A minibinder for a Microbacteriaceae transcriptional regulator

The target was a transcriptional regulator from Microbacteriaceae, or possibly one domain of it.

Target sequence: MVNERCAMMGSMSPRMNWASDAPRSPDVEHAVKVFGNRTSLGIIRYLAGVDRANYGTMCKALSASDAAISTHLRGLEAAAVVVADLPAGERVGRSVNYSLDPARVRVLSDVLRDYALGSLRSDNA

Starting binder sequence: SHDPGQILVDILANMFRNGMSVAEVYDFLREMLGFTPAEADEFVARGRRQYEAEERARREANQ

Nothing was tested at the bench; every structure and every effect on binding was predicted by a model.

The first step made the swap M32I in the starting binder, which served as the template. Met32, in the binder's second helix, lay against the target's Phe35 and formed a backbone hydrogen bond to its Ser109. The M32I form was predicted to grip the target less tightly, and it was dropped. The model could not place it reliably. Isoleucine branches close to the backbone and may have lacked methionine's flexible reach toward the aromatic ring.

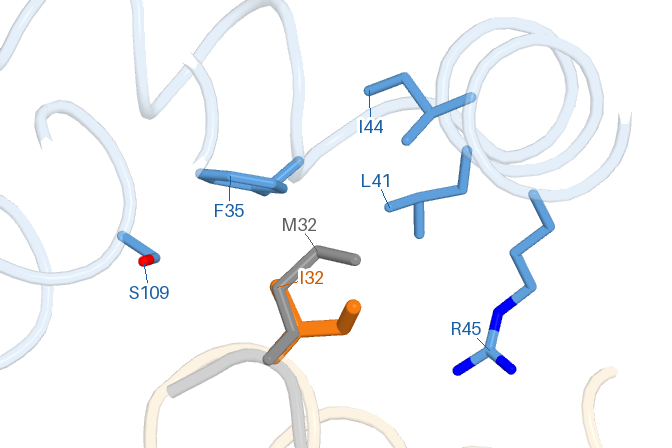
M32I near the target's Phe35, Leu41 and Ser109, with the old side chain gray, the new one orange and target residues blue. In every panel, a dashed line is a polar contact in that particular model; the text follows the consensus of the predictions, so the two can differ.

The next swap was P4V. Pro4, in the binder's first helix, only grazed the target's Tyr115 and Ala116. With P4V, the binder was expected to bind far less avidly, and proline stayed. No dependable complex emerged. Such light contacts hardly explained the loss, though proline's rigid ring may have helped shape the start of the helix.

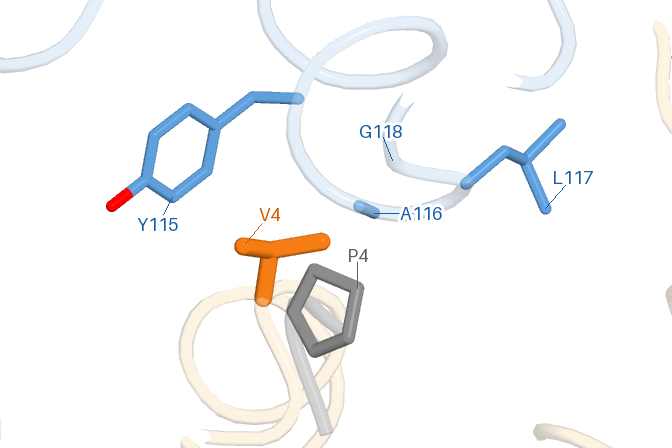
P4V beside the target's Tyr115 and Ala116, with the variant laid onto the template's pose.

I11A and L33M came together. Ile11, in the first helix, rested on the target's Val32 and Gly36; Leu33, in the second, touched the target's Ser109 and Leu112 and made a backbone hydrogen bond to Arg113. Our calculations indicated that the pair disfavored complex formation, so neither was kept. The binding geometry became uncertain. Two hydrophobic contacts had been reshaped at once, and the loss could not be assigned to either.

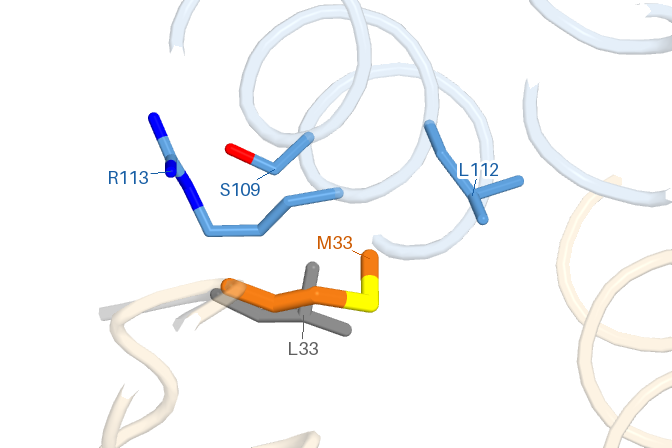
L33M among the target's Ser109, Leu112 and Arg113.

Another step paired A13M with F28N. Ala13, in the first helix, had no lasting contact with the target, whereas Phe28, in the second, lay against the target's Phe35 and Leu41. Swapped into the template, the changes impaired predicted binding and were discarded. The variant had no trustworthy placement. A small polar amide would cover that oily patch poorly, although A13M may also have contributed.

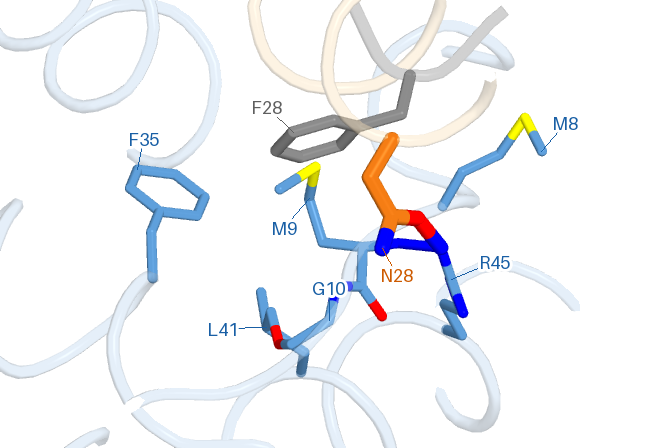
F28N facing the target's Phe35, Leu41 and Arg45.

I11Y put tyrosine in place of the binder's isoleucine over the target's Val32 and Gly36. The I11Y form was computed to grip much less tightly, and the template stood. The model settled on no clear complex. Glycine lets a partner approach the target's helix closely, and a large ring probably held the surfaces apart.

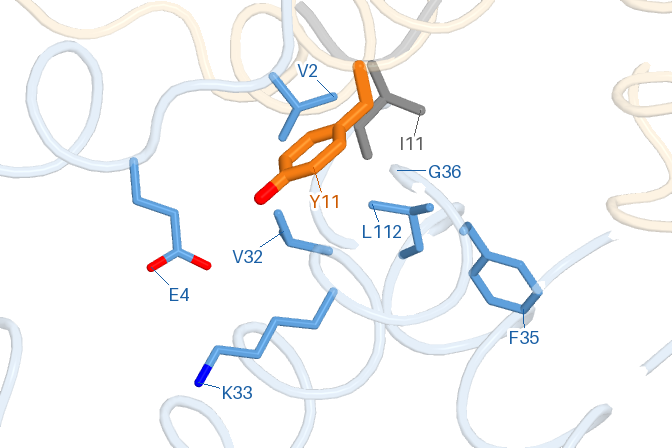
I11Y near the target's Val32, Phe35 and Gly36, with the variant laid onto the template's pose.

I11V was then combined with E39Q. The binder's Ile11 touched the target's Val32 and Gly36, while Glu39, in its third helix, leaned on the target's Leu117. With both swaps, the model suggested, the binder would bind more avidly, and this became the template. Val11 kept the contact with Val32, and Gln39 that with Leu117, but the binder shifted. The target's Arg38 lost a hydrogen bond from the backbone of the binder's Asn18 and gained one from Gly19, along with packing from Met20 and a salt bridge from Glu24. A smaller residue at 11 may have allowed the move, or a neutral amide may have suited Leu117; the two effects were not separated.

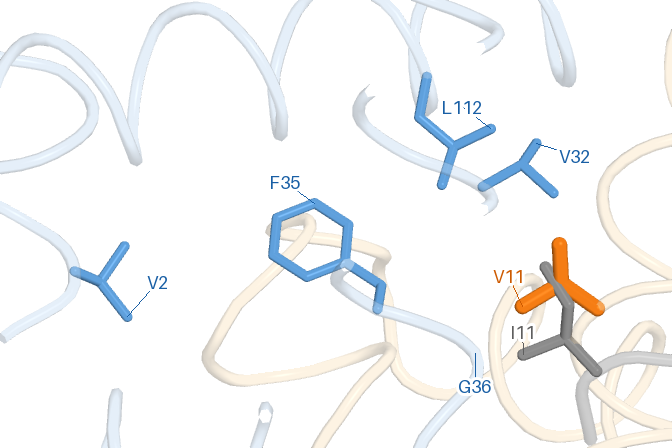
I11V beside the target's Val32, Phe35 and Gly36.

G5M altered a glycine in the binder's first helix that was hydrogen bonded, backbone to backbone, to the target's Ala116. Calculations indicated that G5M strongly disfavored complex formation, and it was rejected. No reliable arrangement was found. Main chains must come close to form such a bond, likely leaving no room for a long side chain.

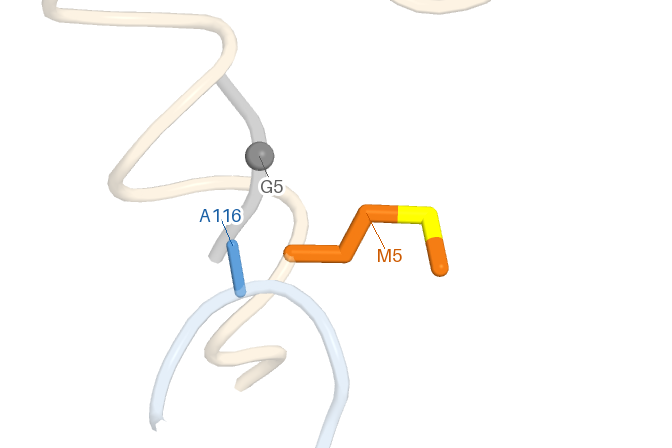
G5M next to the target's Ala116.

E31L and L33R both fell in the second helix. The binder's Glu31 formed a salt bridge with the target's Arg45, and Leu33 met the target's Ser109, Leu112 and Arg113. In the template, these changes severely impaired modelled binding and were abandoned. The binder's position was left undefined. Leucine could not sustain the salt bridge, and the new arginine would have brought positive charge near Arg113; either could have been costly.

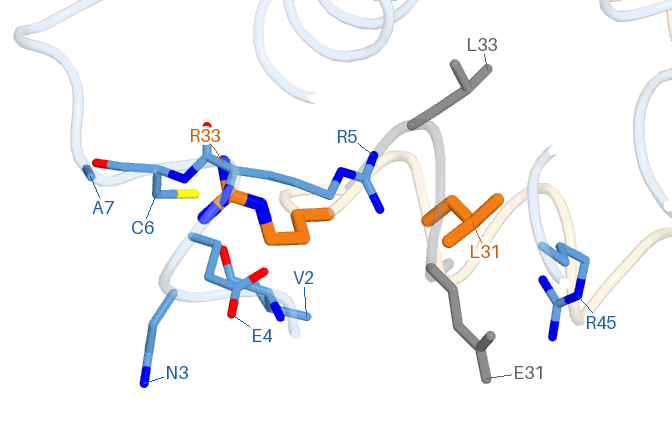
L33R and E31L with the target's Arg45 and residues Val2 to Ala7, the variant laid onto the template's pose.

M20R changed the binder's loop between the first two helices, where Met20 lay along the target's Arg38. The M20R form was predicted to hold the target less tightly, so methionine remained. Arg20 still touched Arg38, but the backbone hydrogen bond from the binder's Gly19 disappeared. Like charges side by side may have unsettled the loop.

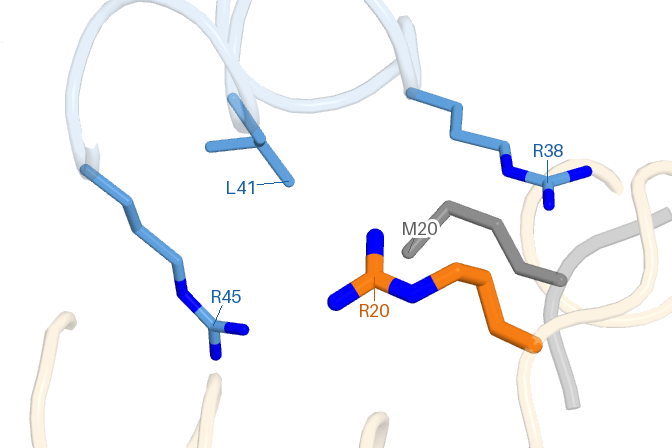
M20R near the target's Arg38, Leu41 and Arg45.

The following swap was N18D, at the end of the binder's first helix, where Asn18 now merely brushed the target's Gly36 and Arg38. With N18D, the binder was expected to bind more avidly, and the template was updated. Asp18 touched the same residues and the target's Asn37, all lightly. Since the shape scarcely changed, attraction between the new carboxylate and Arg38 was the likeliest explanation.

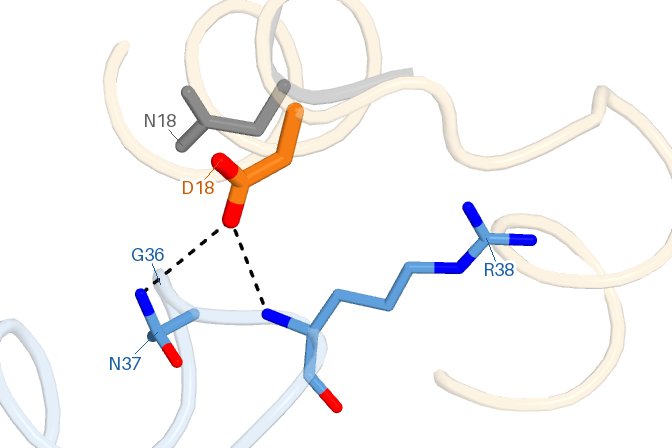
N18D beside the target's Gly36, Asn37 and Arg38.

M15R and D18L were tried together in the first helix. The binder's Met15 skimmed the target's Phe35 and Leu41, and Asp18 sat loosely by its Gly36, Asn37 and Arg38. Our calculations indicated that the pair heavily disfavored complex formation, and the template was retained. No credible bound structure resulted. The swaps put a charge beside hydrophobic residues and removed an acid near Arg38, both plausible penalties.

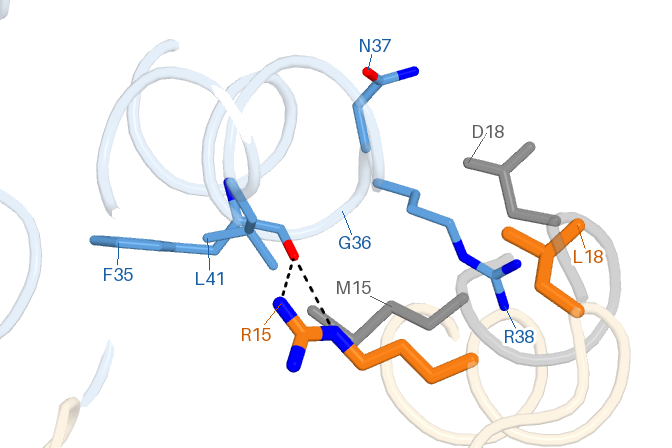
M15R and D18L opposite the target's Phe35, Asn37, Arg38 and Leu41.

H2R replaced a histidine in the binder's N-terminal loop that had no persistent contact with the target. Swapped into the template, it left predicted binding about the same and was not adopted. Arg2 reached the target's Asp21, but a contact made from a presumably mobile, exposed tail seemed to be worth little.

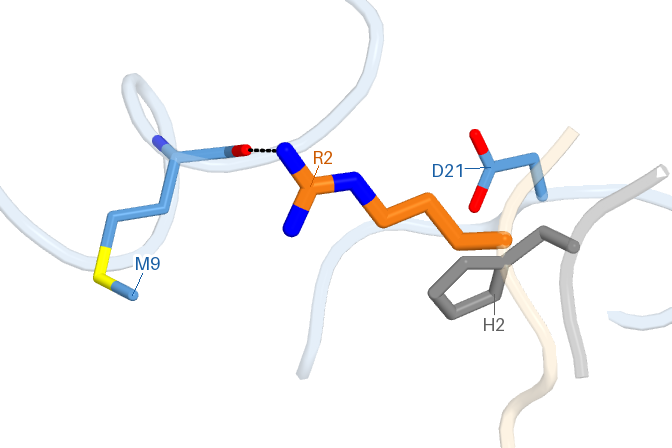
H2R near the target's Met9 and Asp21, with the earlier binder laid onto the new pose.

H2M was next paired with L8I. The binder's His2 stood clear of the target, while Leu8, in the first helix, nestled against the target's Leu112 and Ala116. This form was computed to grip far less tightly and was set aside. Met2 found no regular partner and Ile8 touched the same residues as leucine had, so the contacts did not explain the loss. Isoleucine's different branching was a possible cause, though it was never tested alone.

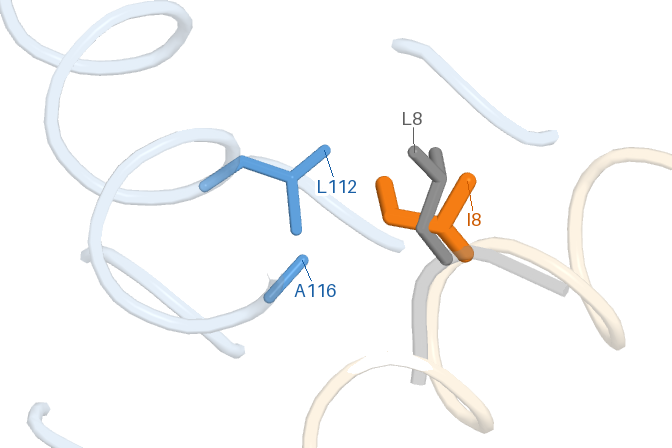
L8I against the target's Leu112 and Ala116.

E24L exchanged the glutamate in the binder's second helix that formed a salt bridge with the target's Arg38. With E24L, the binder was predicted to bind less avidly, and glutamate was kept. Leu24 made no stable contact with the target, suggesting that the position was useful for its charge.

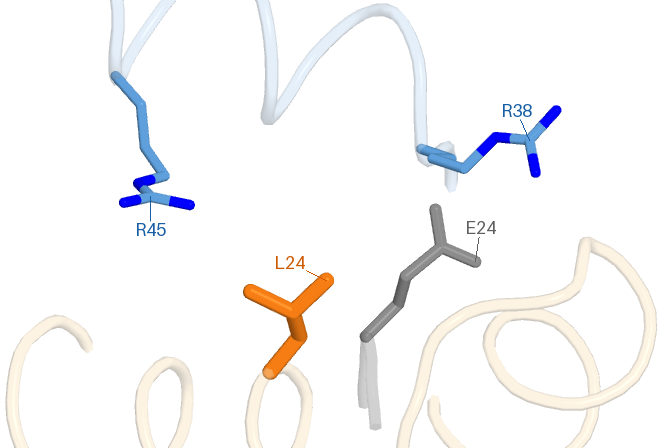
E24L near the target's Arg38 and Arg45.

V11A shortened the binder's valine resting on the target's Val32. Calculations indicated that it was roughly neutral toward complex formation, and valine stayed. Ala11 only grazed the target's Gly36, but the binder's Met15 now pressed on the target's Phe35, perhaps in compensation. This tolerance hinted that L33M had caused the earlier loss with I11A, although the template had since changed.

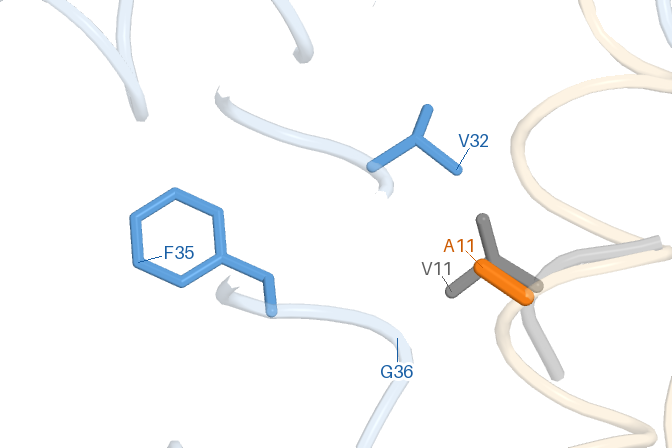
V11A beside the target's Val32, Phe35 and Gly36.

M15L replaced the binder's methionine that lightly touched the target's Phe35 and Leu41. In the template, the change boosted modelled binding and was carried forward. Leu15 sat firmly against the target's Gly36, Asn37 and Leu41. The binder's Val11 also gained contact with Gly36, while its Leu33 lost touch with Leu112. Compact leucine probably filled this spot more snugly than flexible methionine.

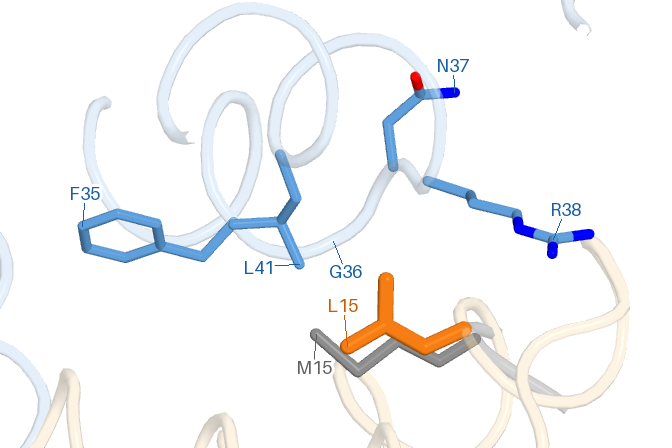
M15L among the target's Phe35, Gly36, Asn37 and Leu41.

L15F was combined with L33V. The binder's Leu15 covered the target's Gly36, Asn37 and Leu41; Leu33 touched the target's Ser109 and made its backbone hydrogen bond to Arg113. The resulting form was expected to grip less tightly, and the template stood. Phe15 kept leucine's partners, whereas Val33 merely leaned on Arg113. The binder's Leu8 lost the target's Leu112, Val11 lost Val32, and Asp18 lost a hydrogen bond that it made in the template to the backbone of Arg38. The larger ring may have levered the first helix away, but L33V could have shared the blame.

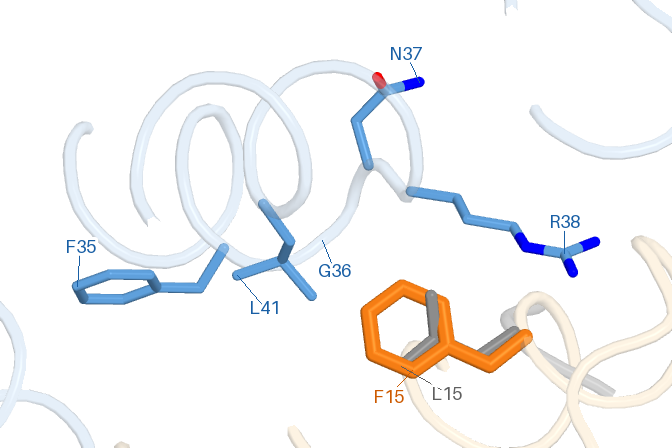
L15F near the target's Gly36, Asn37 and Leu41, with the earlier binder laid onto the new pose.

The best design overall carried I11V, M15L, N18D and E39Q. It was predicted to bind far better than the starting binder, with a confidently modelled interface.

Final binder sequence: SHDPGQILVDVLANLFRDGMSVAEVYDFLREMLGFTPAQADEFVARGRRQYEAEERARREANQ

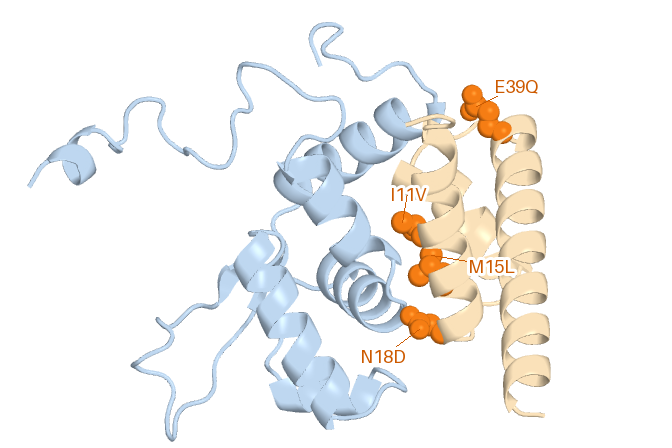
The final complex, with the target pale blue, the binder pale orange and the side chains that differ from the start as orange spheres.

The predictions favored a close, mostly hydrophobic fit along the binder's first helix: proline at 4 by the target's Tyr115, glycine at 5 against Ala116, and the unvaried Ile7 on Arg24, Val32 and Tyr115. They favored valine or alanine at 11, over the target's Val32 and Gly36, and leucine at 15, by Asn37 and Leu41. Around the target's Arg38, they favored acids at binder positions 18 and 24, methionine at 20 and a backbone hydrogen bond from Gly19. The binder's Met32 suited the target's Phe35, while its own Phe35 and Gln39 covered Leu117. Leu8, Phe28, Glu31 and Leu33 also appeared worth keeping in the binder, though each was changed only alongside another swap. The things to avoid, by prediction, were bulk at 5 or 11, isoleucine at 32, and positive charge or loss of an acid near the target's Arg38.